A nanobody against an actinomycete mRNA interferase

The target was an mRNA interferase from Actinomycetes, a type of enzyme that cleaves messenger RNA. Its site spanned loops, strands and a little helix, mixing hydrophobic and charged side chains. The binder was a 113-residue nanobody.

Target sequence: MRRGEIHLADLGDPVGDEQALARPVLVLSAQPWLDSRPPVVAVVPITRTPGESPTHVEIEPGGSGLAATSYAKCEDLRAISPERLGRHFGIADDVVMTRIELITKRLLGLS

Starting nanobody: QVQLQESGGGLVQAGGSLRLSCAASGNDFSQDQFGWYRQAPGKEREFVAAISFLSRTKYADSVKGRFTISRDNAKNTVYLQMNSLKPEDTAVYYCASDLRDYWGQGTQVTVSS

Folding the sequences together gives this model.
């Protein structure tokens, strides 16, 4: 599992589309943590619903493996068991990752 | 690319049973989520049931206790067991995958009174 990978995740509770059980997420945990067989990983949920929040980051189709323009909701950062990760869609590019890092640092009050 | 093909529809009397199948190809079936939807004439397509890659399930209230969704990862197939069928269940039933990005062509279910 690599940092920036986008996977289907079973989050337990429906979020957004109430008919869906699972949603795409972006893996944000640092690579040394991912390599340690961690009990949880930090993820950012992804939605297809455009929002007005400055904490959302747009992800285009392509290397992401997503079928449509989608939005990482950085304010919805959470930790989940790796067992909840399913299908590998793809990986976010460096521009997307830089934006998510900057927003997440601000949301967490880091320098 | 995912390809989905429904089968098992038909005409059945009220109170009867049918089992629908959805054969999937072109994906890693064991790590995907699937659902069943239906559309009656003149109505919008509505949610029936879903099953995650961890086999967690969700049902529409109108079918709880009567319908069961299941999956067989060895056969790349999702099932909908429909018991105690009612005329209101008459619809074209569709299988869907990956956040409803991929749809089958549908199979007709007709429940006569």
């Amino acid at each position: 599992m690599r940092r920036g990978e986008i996977h289907l995740a079973d989050l337990g509770d429906p979020v957004g589309d109430e008919q869906a059980l699972a949603r795409p997420v972006l893996v944000l945990s640092a690579q040394p943590w991912l390599d340690s067989r961690p009990p949880v990983v930090a993820v950012v949920p992804i939605t297809r619903t455009p929002g007005e929040s400055p904490t959302h980051v747009e992800i285009e189709p392509g290397g992401s493996g997503l079928a449509a323009t989608s939005y990482a909701k950085c304010e919805d950062l959470r930790a989940i068991s790796p067992e909840r990760l399913g299908r590998h869609f793809g990986i976010a590019d460096d521009v997307v990752m830089t934006r998510i890092e900057l927003i997440t640092k601000r949301l967490l009050g880091l320098s | 690319q995912v390809q989905l093909q429904e089968s098992g529809g038909g005409l059945v009397q009220a109170g009867g049973s049918l089992r629908l199948s959805c054969a999937a190809s072109g994906n890693d079936f064991s790590q995907d989520q699937f659902g069943w939807y239906r559309q009656a004439p003149g109505k919008e397509r509505e949610f029936v049931a879903a099953i995650s890659f961890l086999s967690r399930t969700k049902y529409a209230d109108s079918v709880k206790g009567r319908f069961t969704i299941s999956r067989d990862n060895a056969k790349n197939t999702v099932y909908l067991q429909m018991n105690s069928l009612k005329p209101e269940d008459t619809a074209v039933y569709y299988c869907a995958s990956d956040l409803r990005d991929y749809w089958g062509q549908g199979t007709q279910v007709t429940v006569s009174s």

All structures and binding changes came from a model's predictions for each variant, and none was measured. Numbering ran sequentially along each chain, without an antibody scheme. Mutations were always in the nanobody, and each mutant was compared with the template, the best design up to then.

At the start, the nanobody's CDR1 lay against target G86, R87, L21 and A22. CDR2 surrounded target D10 and reached the patch around L8 and L85, while CDR3 met target P24, R48, R87 and F89.

Q31A shortened a CDR1 glutamine that rested on target G86 and R87 and shared a backbone hydrogen bond with R87. Predicted recognition of the target was about equal to the template's, and the mutation was not kept. Alanine preserved these contacts, suggesting that the glutamine's amide added little.

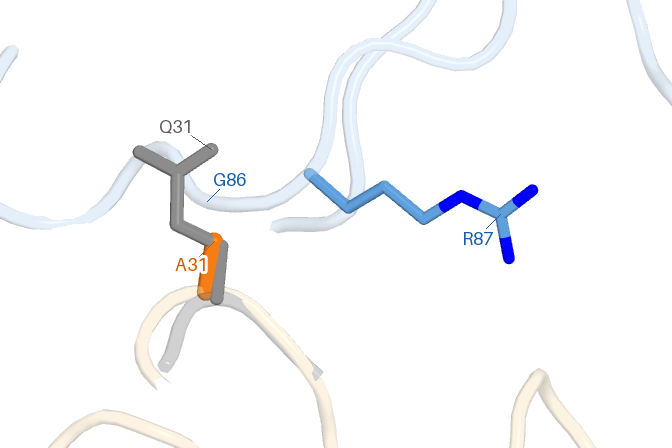
Q31A beside target G86 and R87, with the old side chain gray, the new one orange and target residues blue. Throughout, dashed lines are the polar contacts of just the one model drawn; only those that persist from model to model count as bonds in the text.

I51L+F53Y altered CDR2, where I51 grazed target L21 and F53 packed against target L8, A9, D10, R84, L85 and G86. The pair was a large predicted loss for binding. The model could not place the mutant reliably. A hydroxyl may have fitted poorly in the ring's close surroundings, though I51L could also have been responsible.

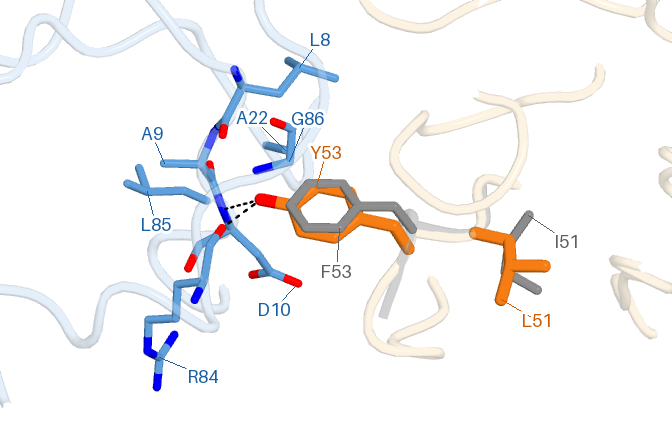
I51L+F53Y with target L8, A9, D10, A22 and R84 to G86.

Q31G+S52N removed the side chain at 31 and replaced a CDR2 serine that hydrogen-bonded to target D10 and touched L21. The change increased the nanobody's predicted affinity, and this mutant became the template. G31 kept only the backbone bond to R87, while N52 retained both of serine's contacts. Asparagine may have reached the carboxylate better, but neither mutation was tested alone.

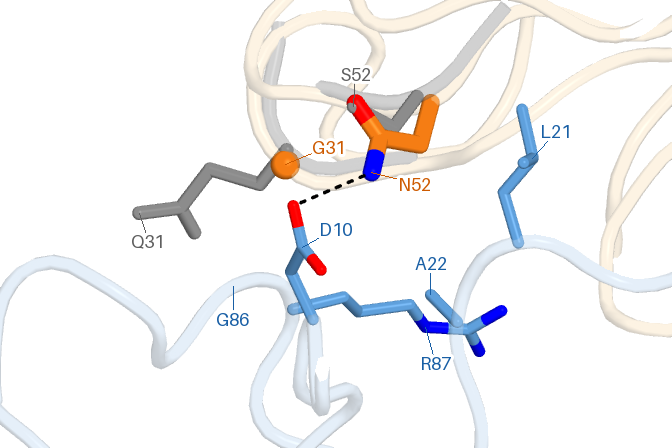
Q31G+S52N with target D10, L21, A22, G86 and R87.

N27Q+Q33W changed CDR1, where N27 brushed target R87 and Q33 lay on target L8 and A22, hydrogen-bonding to the A22 backbone. All told, the mutant was predicted to bind more weakly. W33 still touched A22 but left L8 and bonded to the target's E18 backbone instead, while binder R100 gained a salt bridge to E18. Q27 remained peripheral, so the bulky indole was the likelier cause.

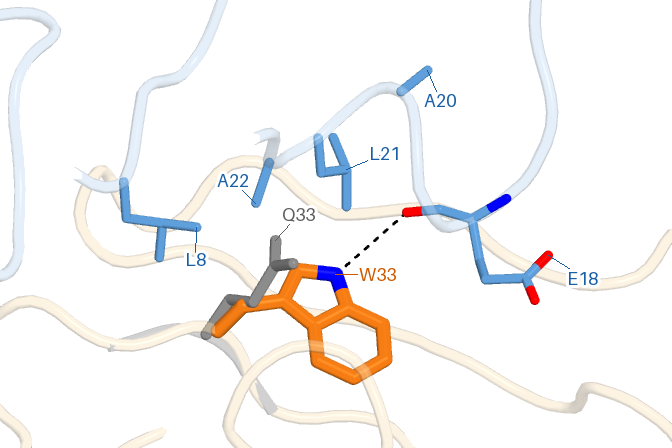
Q33W with target L8, E18 and A20 to A22.

D28S removed a CDR1 charge that only skimmed target R87. Modelled recognition was essentially unchanged, and the template stayed. S28 made no lasting contact, and binder D98 slipped off target F89. The aspartate was probably too peripheral to matter.

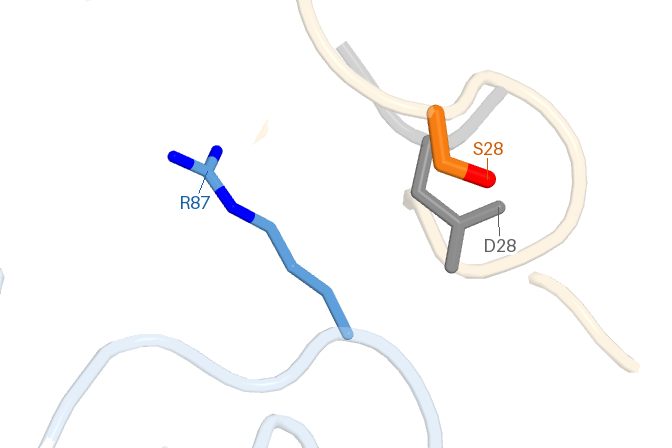
D28S near target R87.

F53M+L54D replaced the CDR2 ring in the target's L8 and L85 patch and the leucine resting on target D10. This was a severe loss for predicted binding. No dependable pose emerged. Methionine lacked the ring's flat surface, and aspartate would have put a negative charge beside D10, so either could have hurt.

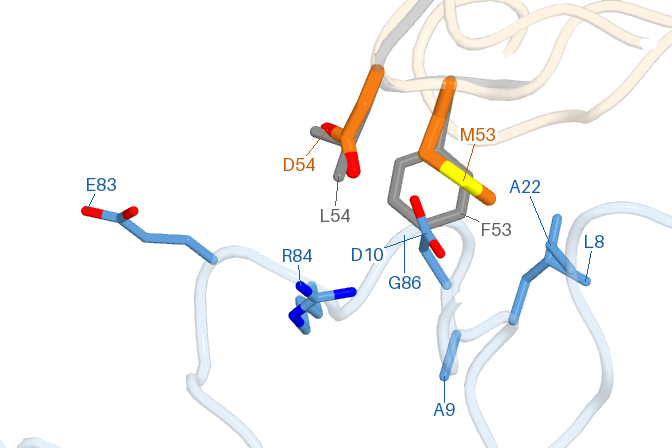
F53M+L54D laid onto the earlier design's pose, with target L8, A9, D10, A22, E83, R84 and G86.

N52V+R56V exchanged two CDR2 partners of target D10: the hydrogen-bonding N52, and R56, which formed a salt bridge to it despite lying near target R84. Predicted affinity fell sharply. The binding pose was uncertain, plausibly because valines offered the carboxylate neither a side-chain donor nor a countercharge.

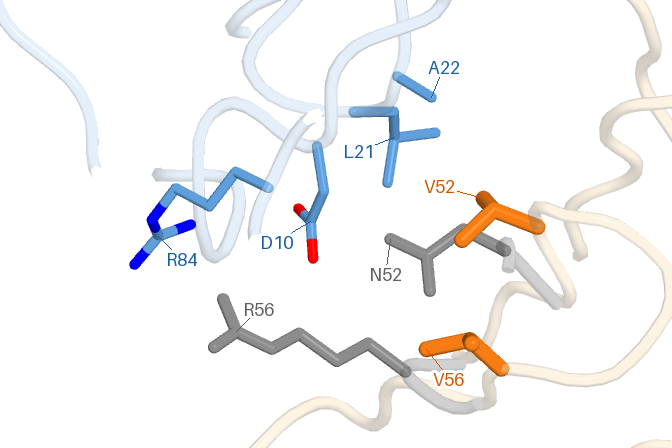
N52V+R56V with target D10, L21, A22 and R84.

D98G removed a CDR3 side chain that formed a salt bridge with target R87 and touched F89. The mutant was predicted to bind more strongly and became the template. G98 hardly reached R87, but binder L99 now packed on F89, and binder D101 left target R48 and A67 to pair with R87. Glycine probably let the loop settle differently while another acid took over the bridge.

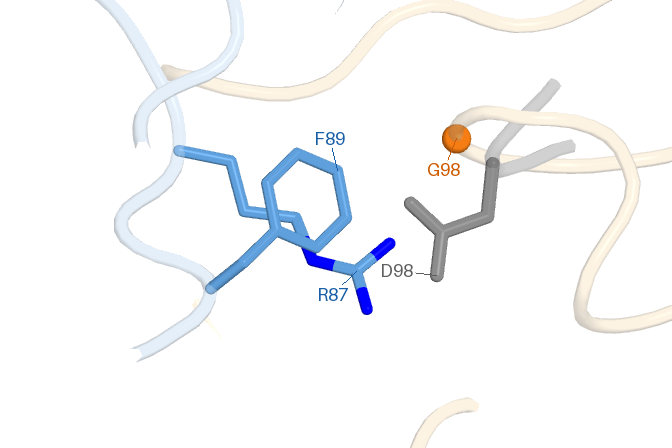
D98G with target R87 and F89.

R56Y+R100Q replaced the arginine paired with target D10 and a CDR3 arginine with no persistent contact. Computed recognition was poorer than the template's. Y56 only brushed target D10 and A20, and Q100 stayed free, which pointed to the lost salt bridge.

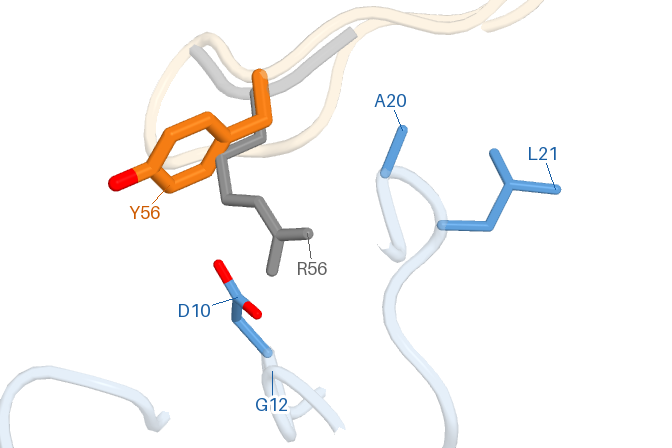
R56Y with target D10, G12, A20 and L21.

D101N neutralized the CDR3 aspartate now paired with target R87. It was a large loss for modelled binding. N101 merely grazed target A67, and new packing of binder D28 on R87 did not compensate. Since the amide was similar in size, the charge was probably what counted.

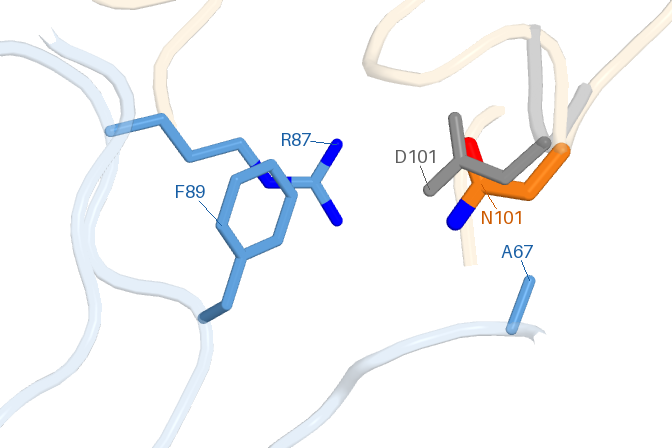
D101N with target A67, R87 and F89.

L99I+D101L changed that aspartate together with the leucine lying on target L8, P24 and F89. The change greatly decreased predicted affinity. I99 kept those contacts, added target R23 and made a backbone hydrogen bond to R48, while L101 rested on A67. Extra packing apparently could not replace the salt bridge, consistent with D101N.

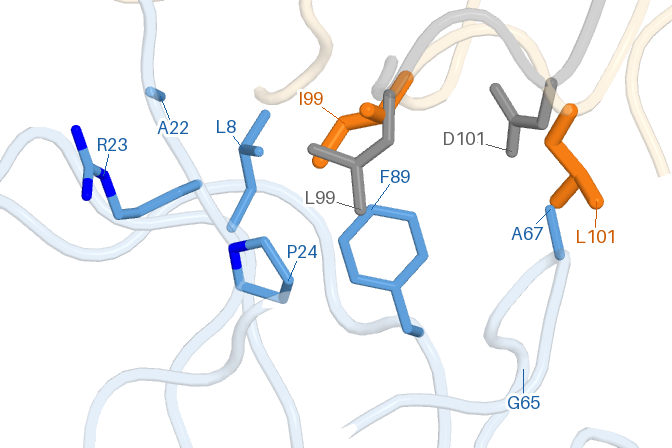
L99I+D101L with target L8, A22 to P24, G65, A67 and F89.

R56Y+K58L replaced the arginine on target D10 and a CDR2 lysine lying against target L21. Overall, the mutant was expected to bind far more weakly. L58 still met L21, but Y56 had only glancing contact with D10 and L21. The drop exceeded that of R56Y+R100Q, hinting that a second lost positive charge near the target's acidic loop added to the cost.

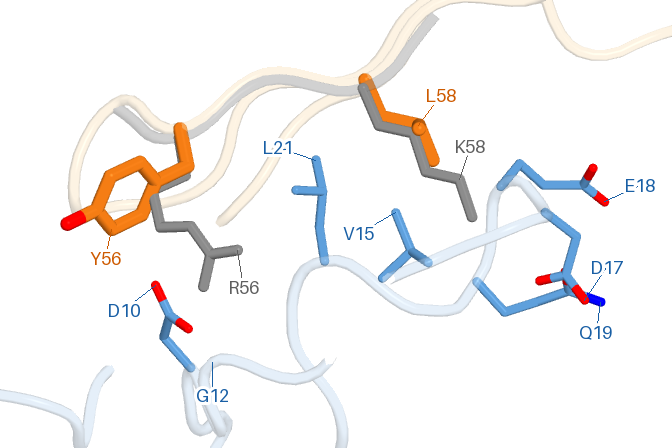
R56Y+K58L with target D10, G12, V15, D17 to Q19 and L21.

R56K put lysine in place of the arginine bridging to target D10. Predicted recognition matched the template's, and arginine was retained. K56 kept the packing and the salt bridge, suggesting that either positive side chain could serve.

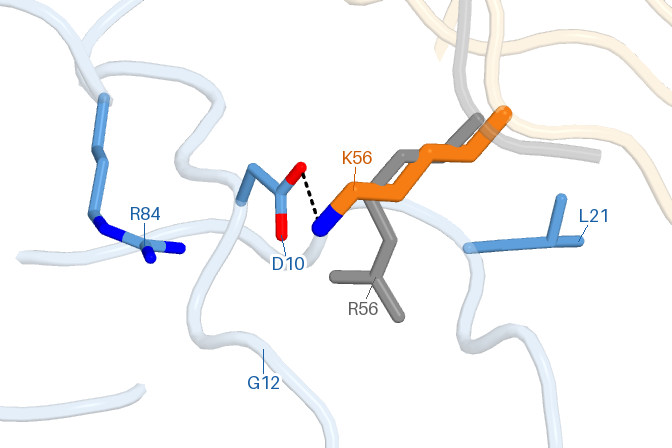
R56K with target D10, G12, L21 and R84.

G31L+R56F changed the glycine bonded to the target's R87 backbone and, again, the arginine on D10. The combination was a heavy predicted loss. L31 kept the backbone bond and touched G86, whereas F56 left D10 for target Q19. The missing charge pair was again the simplest explanation, although leucine's share was unknown.

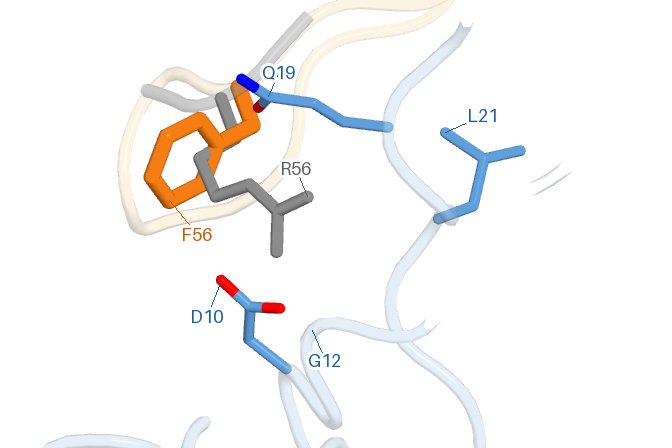
R56F with target D10, G12, Q19 and L21.

L54A+S97Y trimmed the leucine on target D10 and enlarged a CDR3 serine at the edge of target R87. Computed affinity decreased steeply. A54 scarcely reached D10, and Y97 remained marginal to R87. Binder D101 lost its bridge to R87 and L99 left target L8, so tyrosine may have displaced CDR3 while alanine thinned the CDR2 packing.

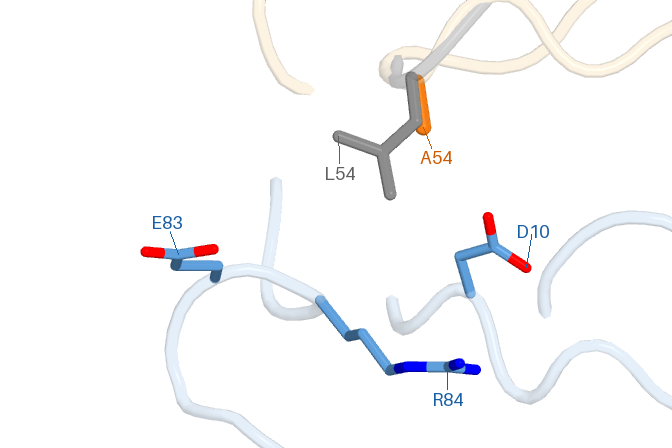
L54A with target D10, E83 and R84.

S55F+Y102E changed a CDR2 serine with no regular contact and a CDR3 tyrosine that brushed target R87. All told, the mutant was predicted to bind more strongly, and it became the template. E102 formed a salt bridge with R87, and binder D101 returned to target R48 and A67. Giving each arginine its own acid was the likely benefit, though an indirect effect of F55, which stayed off the target, could not be excluded.

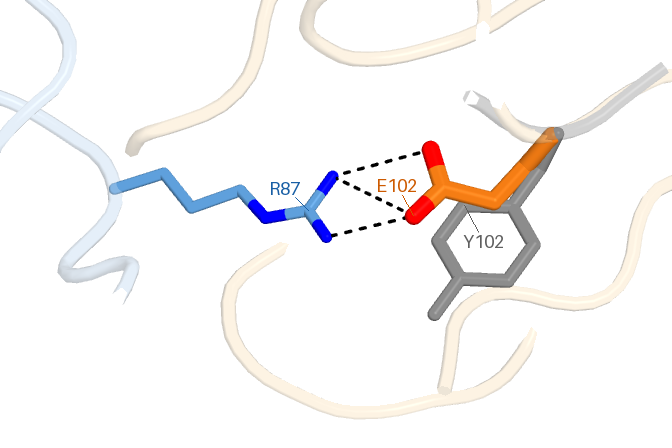
Y102E with target R87.

Q33L+R100D replaced the glutamine on target L8 and A22 and reversed the charge of the unengaged arginine in CDR3. Modelled recognition was poorer than the template's. L33 packed on target L21 and A22, and D100 found no partner. As with tryptophan at 33, the L8 contact and the bond to the A22 backbone were gone, a plausible cause that the paired mutations left unproven.

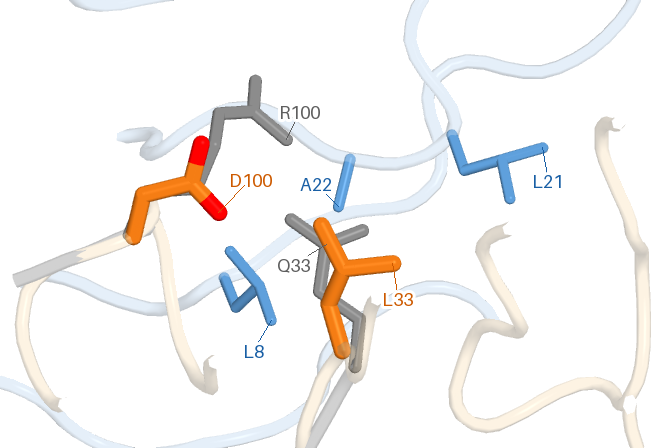
Q33L+R100D with target L8, L21 and A22.

The best design carried Q31G+S52N+S55F+D98G+Y102E. It had a confidently modelled interface and was predicted to bind far better than the starting nanobody.

Final nanobody: QVQLQESGGGLVQAGGSLRLSCAASGNDFSGDQFGWYRQAPGKEREFVAAINFLFRTKYADSVKGRFTISRDNAKNTVYLQMNSLKPEDTAVYYCASGLRDEWGQGTQVTVSS

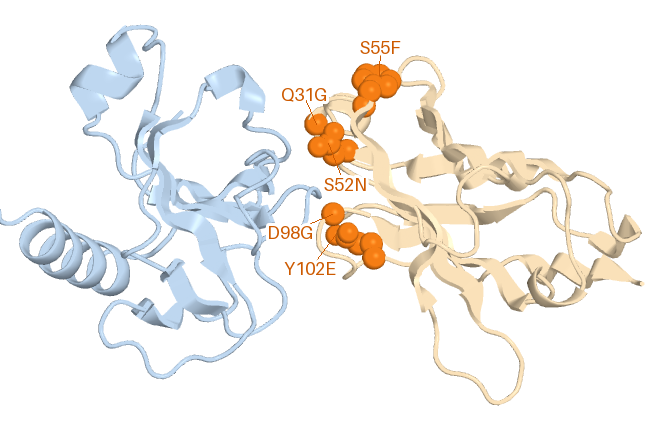
The final complex, with the target pale blue, the nanobody pale orange and side chains differing from the start as orange spheres.

The predictions favored matching the target's charges. Target D10 was best served by arginine or lysine at binder 56, with asparagine donating a hydrogen bond from 52. Target R87 and R48 called for acids: D32 and E102 for the first, D101 for the second. Every mutant that removed the charge at 56 or 101 fared worse.

Around those pairs, the favored binder packed F53 into the target's L8 and L85 patch, L54 against D10 and R84, K58 against L21, and L99 against P24 and F89. Q33 and G31 held the target's backbone at A22 and R87, and glycine at 98 appeared to give CDR3 room. The predictions argued against trading these polar contacts for hydrophobic bulk and, on the weaker evidence of paired mutations, against altering F53 or L54 or enlarging S97.